The target is a cyclic nucleotide-binding domain-containing protein from Oceanospirillales, possibly just one domain of it.

Target sequence: MPENIPIHRLKDMPVFGGLRDDVVKQILEGSHYVEREAGEPFFLEGERGDSSFIVETGSAALFKLGESGQSHQIRSFLPGECFGAMALLGVYPRSGVVKALEPCRAVEIKADQLFTMYQADPEQYLLMFMNMARDLSRRLRDTDDQLVVCLDERIHAE

Starting binder, a 67-residue minibinder: MSEPSPEFLRAAFEIVVYAFTEQDDEEEIIEKIEELLTSSYDTPESKKFLKLLKKVFKKYYFSDDES

The two are predicted to dock like this:
Amino acid sequence: MPENIPIHRLKDMPVFGGLRDDVVKQILEGSHYVEREAGEPFFLEGERGDSSFIVETGSAALFKLGESGQSHQIRSFLPGECFGAMALLGVYPRSGVVKALEPCRAVEIKADQLFTMYQADPEQYLLMFMNMARDLSRRLRDTDDQLVVCLDERIHAE
Amino acid sequence: MSEPSPEFLRAAFEIVVYAFTEQDDEEEIIEKIEELLTSSYDTPESKKFLKLLKKVFKKYYFSDDES
Repeated sequence: MPENIPIHRLKDMPVFGGLRDDVVKQILEGSHYVEREAGEPFFLEGERGDSSFIVETGSAALFKLGESGQSHQIRSFLPGECFGAMALLGVYPRSGVVKALEPCRAVEIKADQLFTMYQADPEQYLLMFMNMARDLSRRLRDTDDQLVVCLDERIHAE
Repeated sequence: MSEPSPEFLRAAFEIVVYAFTEQDDEEEIIEKIEELLTSSYDTPESKKFLKLLKKVFKKYYFSDDES
């Protein structure tokens, strides 16, 4: 039974790589937790969002609606993984639905929190900016690999 | 100091994401961001952001050739 997740465990997450401990602590203390039950959304497709989420416990996944009307799970997010990161760069419509797959607790980081960080310690902001870009680059490569598998399966299923 | 525009931040972020994906070197990344400034986003805020990004980029991602 989780009572309290220590801040020092969250600071090991890739998004915080190389940041000073006092900076990570300020971000997390200025943020709040969001809890969702299985199937409950963190956000819906098309919503304008100004926050990113880091999974602390449980899991969530991105879903998109196909032409058949069926919802497809595109990518899951495990503890330490981040979703909704593009919202931190400005107000963007959400590209899909993110729902909890099981009871899920996440840290919500608002764009305003990071803009304040830029004003106070811009080098640390830029380091986090770079960490987010590297994480997203990894996800893009993973998605490209998955696409190749899907394309191969279509060719062979003919 | 003020943040750059959301549009500039998104464009710069995309350049860095694709640079990591394509394993572009530091010079290529900086050149692409400098082109971004001259084409659409030549503001004091964007210039300061790029200067700081260069510093962070060298310090944390390309400076490891020093023993």

The site is mainly helical. It runs from target F115 to R141, with M86, L89 and Y92 alongside, and the binder meets it chiefly with helices 1 and 3. All structures and binding effects here are computed, not measured. Each design mutates the baseline, the best binder so far, and its mutations carry forward only if it becomes the new baseline.

## Design 1: positions 13 and 49

The mutations are F to L at position 13 and F to W at position 49. Binder F13, in helix 1, rests against target M86, L89, F129, M132, A133 and L136, while F49, in helix 3, touches target Y118, L126 and F129. By prediction, this variant should bind less tightly than the baseline.

L13 keeps only target M86, L89 and A133, and W49 only L126. Thinner hydrophobic packing may explain the drop, though neither mutation is isolated.

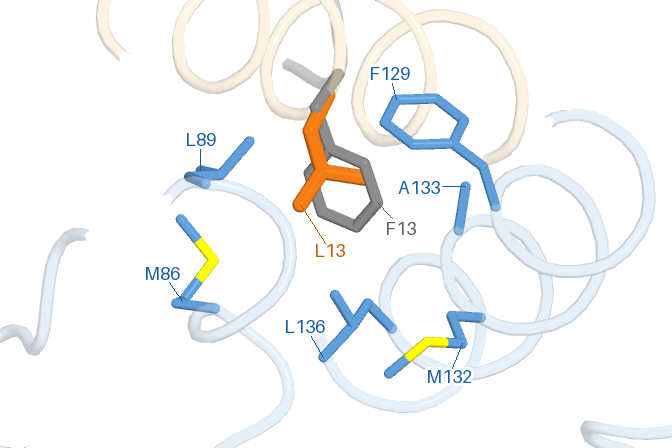
F to L at binder position 13 near target M86, L89, F129 and L136, with the old side chain gray, the new one orange and target residues blue. Only one of the repeated predictions is pictured each time, with dashes for its possible hydrogen bonds; the text goes by what most predictions agree on, which may be fewer bonds.

## Design 2: positions 20 and 53

This design changes F to Y at position 20 and L to T at position 53. Binder F20, in helix 1, contacts target M130, A133 and R134, and its backbone hydrogen-bonds to R141. Binder L53, in helix 3, touches target L126 and M130. With both mutations, the modelled binder appears to bind less tightly.

Y20 loses target M130, and T53 loses L126. Each brings a hydroxyl to a largely nonpolar surface, so either could be costly.

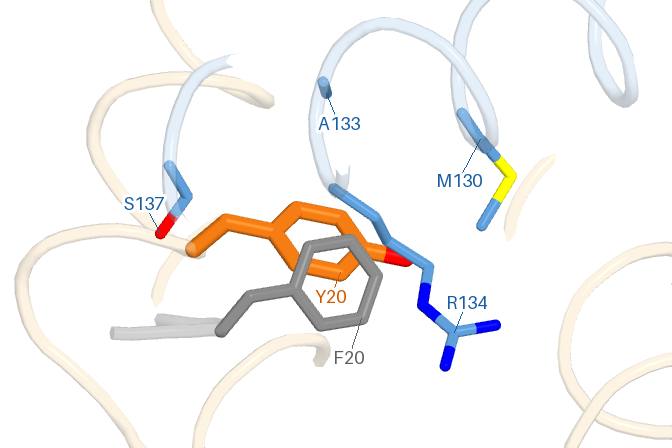
F to Y at binder position 20, with target M130, A133, R134 and S137.

## Design 3: position 9

The mutation is L to A at position 9, where the helix 1 leucine only grazes target L89, Y125 and F129. Against the baseline, the variant loses heavily on predicted affinity.

A9 makes no lasting contact, and binder E3, R10 and F13 lose target Y118, Y92 and M86, respectively. Leucine's faint contacts hardly explain so large an effect; it may help seat helix 1.

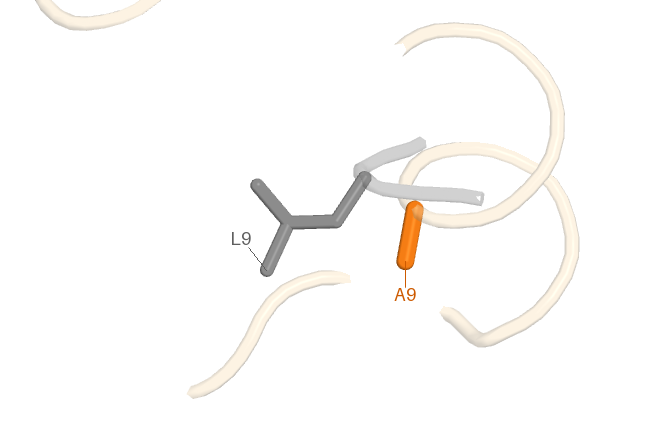
L to A at binder position 9, with the old binder overlaid on the new pose and no target residue near enough to draw.

## Design 4: positions 12 and 49

Here the mutations are A to E at position 12 and F to I at position 49. Binder A12, in helix 1, brushes target F129, and F49 lies against Y118, L126 and F129. This variant should bind far less tightly than the baseline, according to the prediction.

The binder cannot be placed reliably, so its new contacts are unknown. A charge beside target F129, the loss of the ring at position 49, or both could be responsible.

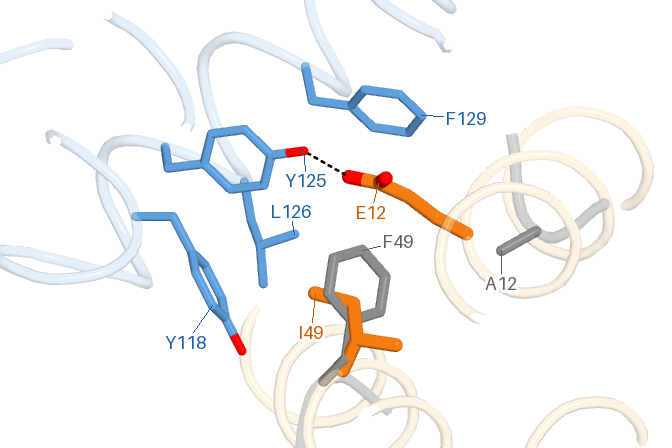
F to I at binder position 49 and A to E at position 12, with target Y118, Y125, L126 and F129.

## Design 5: positions 1 and 10

The design changes M to L at position 1 and R to P at position 10. Binder M1, in the opening loop, skims target Q119, and R10, in helix 1, leans on Y92. With these mutations, the modelled binder appears to bind about as tightly, so the baseline stays.

L1 reaches target Y118, and P10 touches L89 and Y92. Proline often disrupts helices, but may be tolerated this close to the helix start.

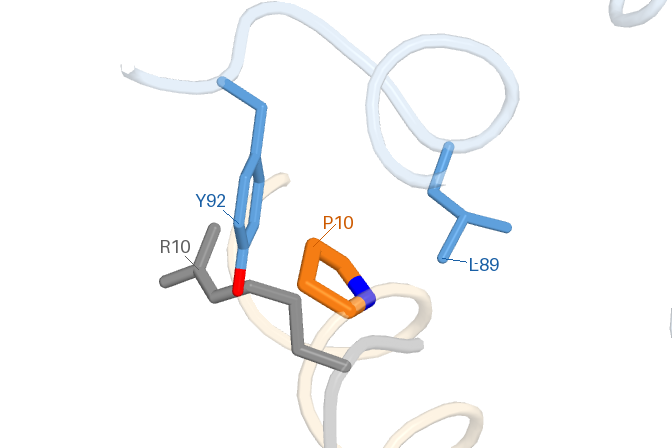
R to P at binder position 10, with target L89 and Y92.

## Design 6: positions 49 and 52

The mutations are F to A at position 49 and L to D at position 52, both in helix 3. Binder F49 covers target Y118, L126 and F129, and L52 meets P122 and L126. Against the baseline, the variant loses on predicted affinity.

Both replacements make only glancing contact. Together they probably leave target L126 poorly covered, and aspartate puts a charge near the target's acidic E123.

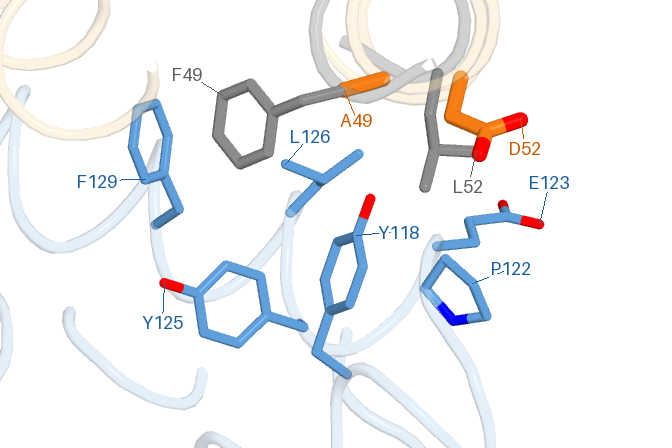
L to D at binder position 52 and F to A at position 49, with target Y118, P122, E123, L126 and F129.

## Design 7: position 57

The mutation is F to M at position 57, a helix 3 residue that touches target M130. In the model, this variant should bind about as well as the baseline, which is kept.

M57 holds the same contact, suggesting that a flexible nonpolar chain can stand in for the ring.

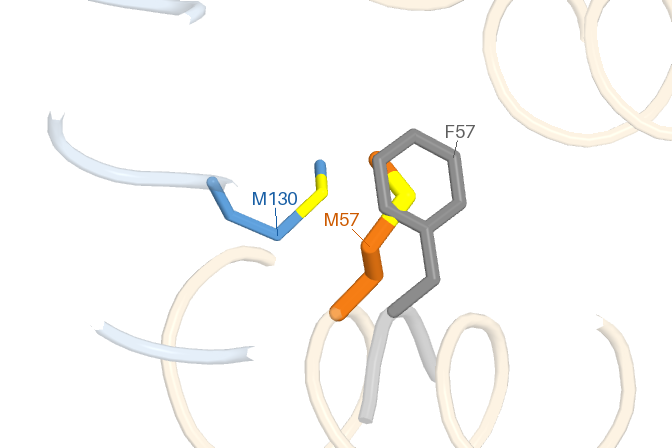
F to M at binder position 57, with target M130.

## Design 8: position 16

This design changes V to Y at position 16, where the helix 1 valine sits against target M130 and A133. With tyrosine, the modelled binder appears to bind less tightly.

Y16 keeps both contacts and adds target F129, so the contacts do not explain the result. A large ring may crowd the space between the helices.

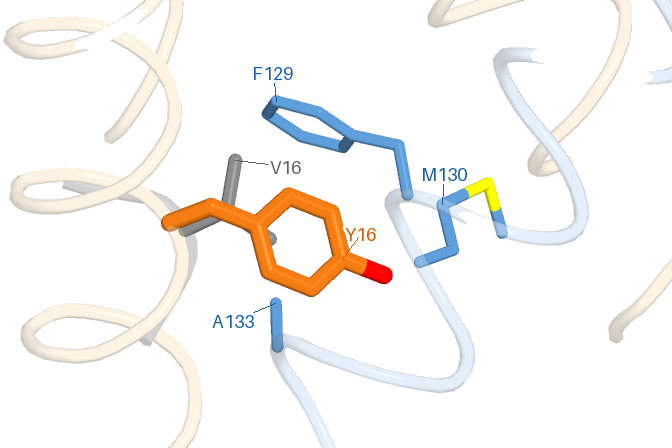
V to Y at binder position 16, with target F129, M130 and A133.

## Design 9: positions 18 and 53

The mutations are Y to F at position 18 and L to M at position 53. Binder Y18, in helix 1, touches target L140, and L53 touches L126 and M130. Against the baseline, the variant roughly ties on predicted affinity and is not kept.

F18 has no stable contact, and M53 retains only target M130. The lost contacts may matter little, or be offset as binder R10 reaches target L89 and Y60 hydrogen-bonds to Q124.

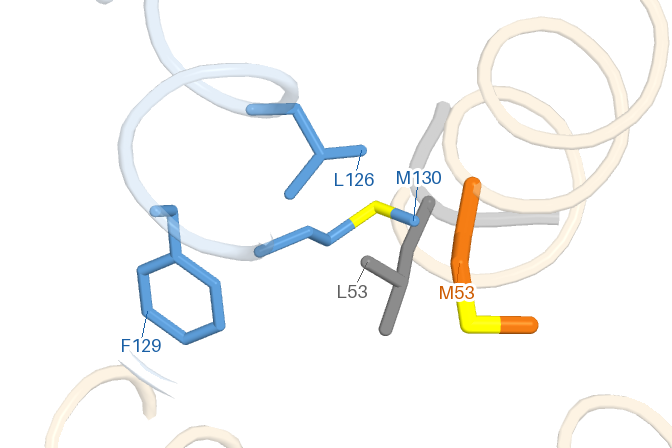
L to M at binder position 53, with target L126, F129 and M130.

## Design 10: positions 13 and 61

Here the mutations are F to L at position 13 and Y to A at position 61. Binder F13 occupies the hydrophobic patch around target L89, F129 and L136. Binder Y61, in helix 3, contacts target M130 and R134 and hydrogen-bonds to N131. By prediction, this variant should bind less tightly than the baseline.

The binder shifts on the target, leaving L13 with only target F129 and A61 without a lasting partner. Shrinking both rings may loosen the fit, but their effects cannot be separated.

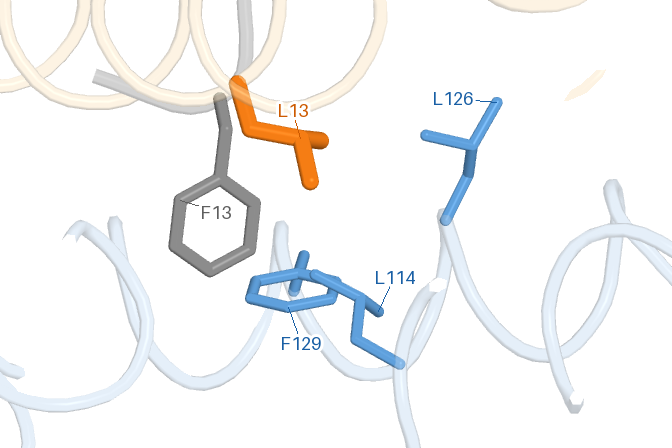
F to L at binder position 13, with the old binder overlaid on the new pose, near target L114, L126 and F129.

## Design 11: position 60

The mutation is Y to W at position 60, where the helix 3 tyrosine rests on target L127. With tryptophan, the modelled binder appears to bind just about as tightly, and the baseline is unchanged.

W60 extends to target M130 and R134 as well. There seems to be room for a larger ring, but little reward for it.

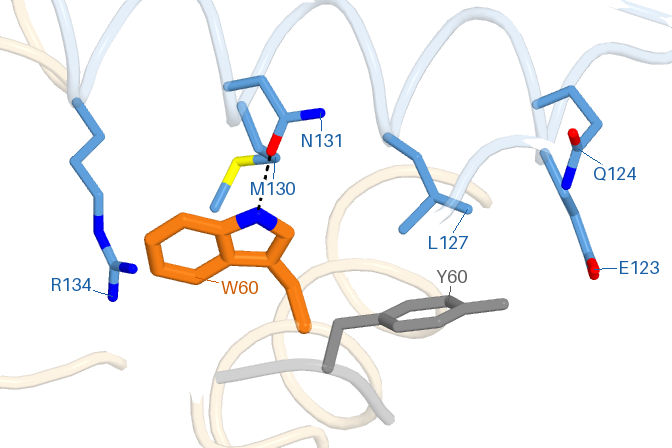
Y to W at binder position 60, with target L127, M130, N131 and R134.

## Design 12: positions 4 and 13

This design changes P to V at position 4 and F to L at position 13. Binder P4, in the opening loop, touches target Y118, and F13 spans the patch from M86 to L136. Against the baseline, the variant roughly ties on predicted affinity and is set aside.

V4 keeps target Y118, and L13 settles against L89, Y125 and F129. Binder P6 and L9 gain target F115 and Y118, respectively, perhaps compensating for the smaller side chain. Leucine at 13 is therefore not always costly, and the partner mutations may matter in designs 1 and 10.

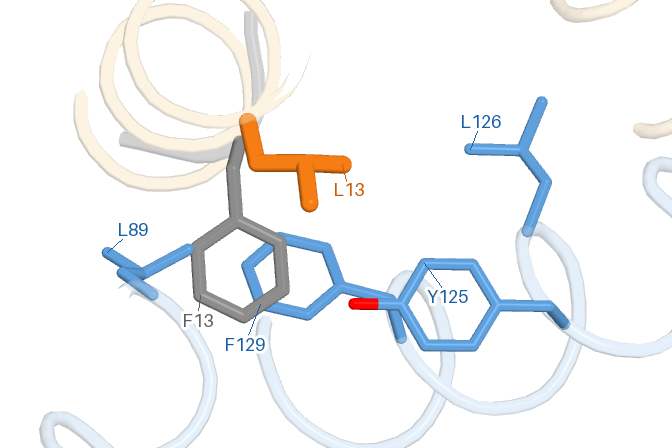
F to L at binder position 13, with the old binder overlaid on the new pose, near target L89, Y125, L126 and F129.

## Design 13: positions 53 and 61

The mutations are L to A at position 53 and Y to G at position 61. Binder L53 contacts target L126 and M130, and Y61 contacts M130, N131 and R134. In the model, this variant should bind about as well as the baseline, which remains in place.

A53 and G61 hardly reach the target, while binder P6, L9 and E14 gain target F115, Y118 and L89, respectively. Neither original side chain seems essential, although those gains could mask a cost.

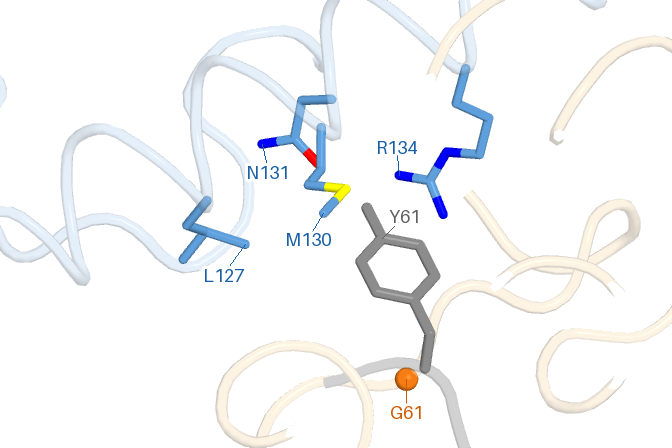
Y to G at binder position 61, with target L127, M130, N131 and R134.

## Design 14: positions 66 and 67

Here the mutations are E to F at position 66 and S to N at position 67. Both sit in the binder's tail, with no stable target contact. With these mutations, the modelled binder appears to bind more tightly, and it becomes the baseline.

F66 lies against target R134, N67 stays free, and binder R10 gains a hydrogen bond to the backbone of target V91. An aromatic ring can stack on arginine, which makes F66 a plausible contributor, though it is not tested alone.

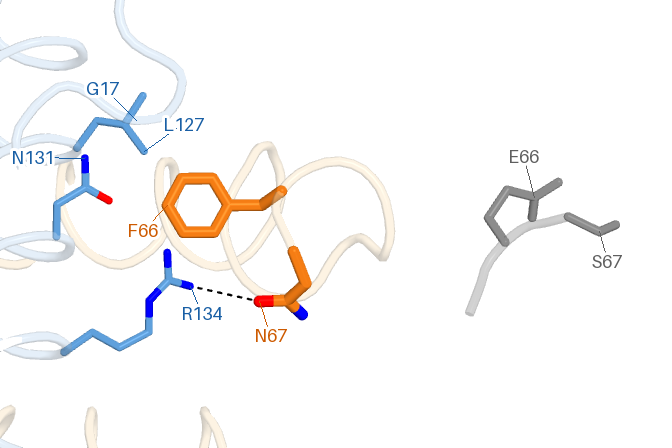
E to F at binder position 66 and S to N at position 67, with the old binder overlaid on the new pose, near target G17, L127, N131 and R134.

## Design 15: position 53

The mutation is L to F at position 53, where leucine touches target L126 and M130. Against the baseline, the variant wins on predicted affinity, so F53 carries forward with F66 and N67.

F53 contacts only target M130. Elsewhere, binder L9 gains target Y125, V16 gains F129, and E3 trades F115 and Y118 for Q119. The ring may suit methionine's sulfur or adjust how the helices sit. Since designs with alanine or methionine here tie, the benefit may be particular to a ring.

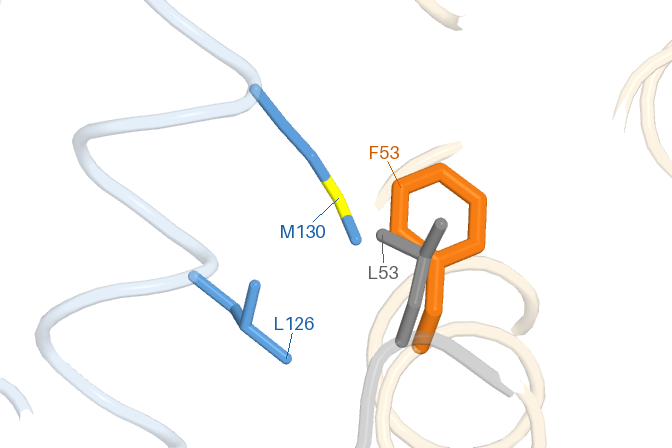
L to F at binder position 53, with target L126 and M130.

## Design 16: position 20

This design changes F to R at position 20. The phenylalanine rests on target M130, A133 and R134, with a backbone hydrogen bond to R141. By prediction, the variant should bind far less tightly than the baseline.

R20 keeps target R134 and the backbone bond but loses M130 and A133. It probably gives up hydrophobic packing while bringing positive charge close to the target's arginines. Tyrosine in design 2 also loses M130, consistent with a preference for a fully nonpolar ring.

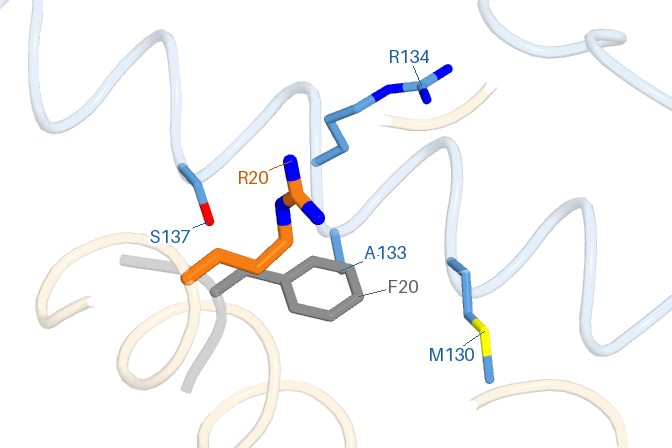
F to R at binder position 20, with target M130, A133, R134 and S137.

## Design 17: position 61

The mutation is Y to F at position 61, which has no lasting target contact in the current baseline. With phenylalanine, the modelled binder appears to bind about as tightly, so Y61 stays.

F61 is likewise unengaged, although binder D65 gains a hydrogen bond to the backbone of target G18. The tyrosine hydroxyl seems dispensable here.

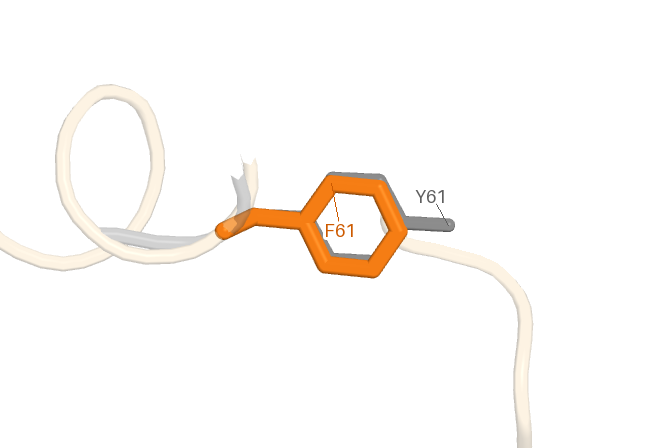
Y to F at binder position 61, with no target residue near enough to draw.

## The final binder

Design 15 is the best overall, combining L to F at position 53, E to F at position 66 and S to N at position 67. It is predicted to bind far more tightly than the starting binder, with a confidently modelled interface.

Final sequence: MSEPSPEFLRAAFEIVVYAFTEQDDEEEIIEKIEELLTSSYDTPESKKFLKLFKKVFKKYYFSDDFN

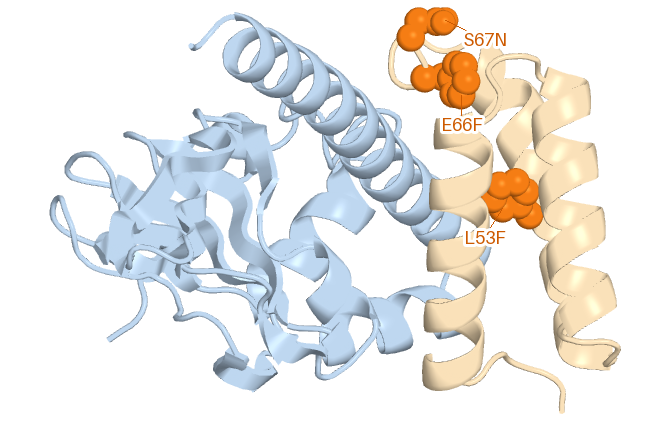
The final complex, with the target pale blue, the binder pale orange and the side chains that differ from the start as orange spheres.

## What the target wants

The predictions favor nonpolar packing along the target's helical face. In binder helix 1, the clearest preferences are leucine over alanine at 9, valine over tyrosine at 16, and phenylalanine over arginine at 20, beside target M130, A133 and R134. Binder F13 covers the broad patch around target L89, F129 and L136, though leucine can serve in one combination.

In helix 3, the predictions favor phenylalanine at 53, against target M130. They also support keeping binder F49 and L52 over target L126, although these are only changed in pairs. In the tail, they favor F66 with N67, placing a ring on target R134. Polar contacts border this core in the final model, including salt bridges from binder D24 to target R141 and from binder K55 to target E123.

Positions 1, 4, 10, 18, 57, 60 and 61 look more tolerant. The predictions argue against trimming position 9, putting a large ring at 16, or introducing charge against the hydrophobic face, most clearly at 20 and possibly at 12 and 52.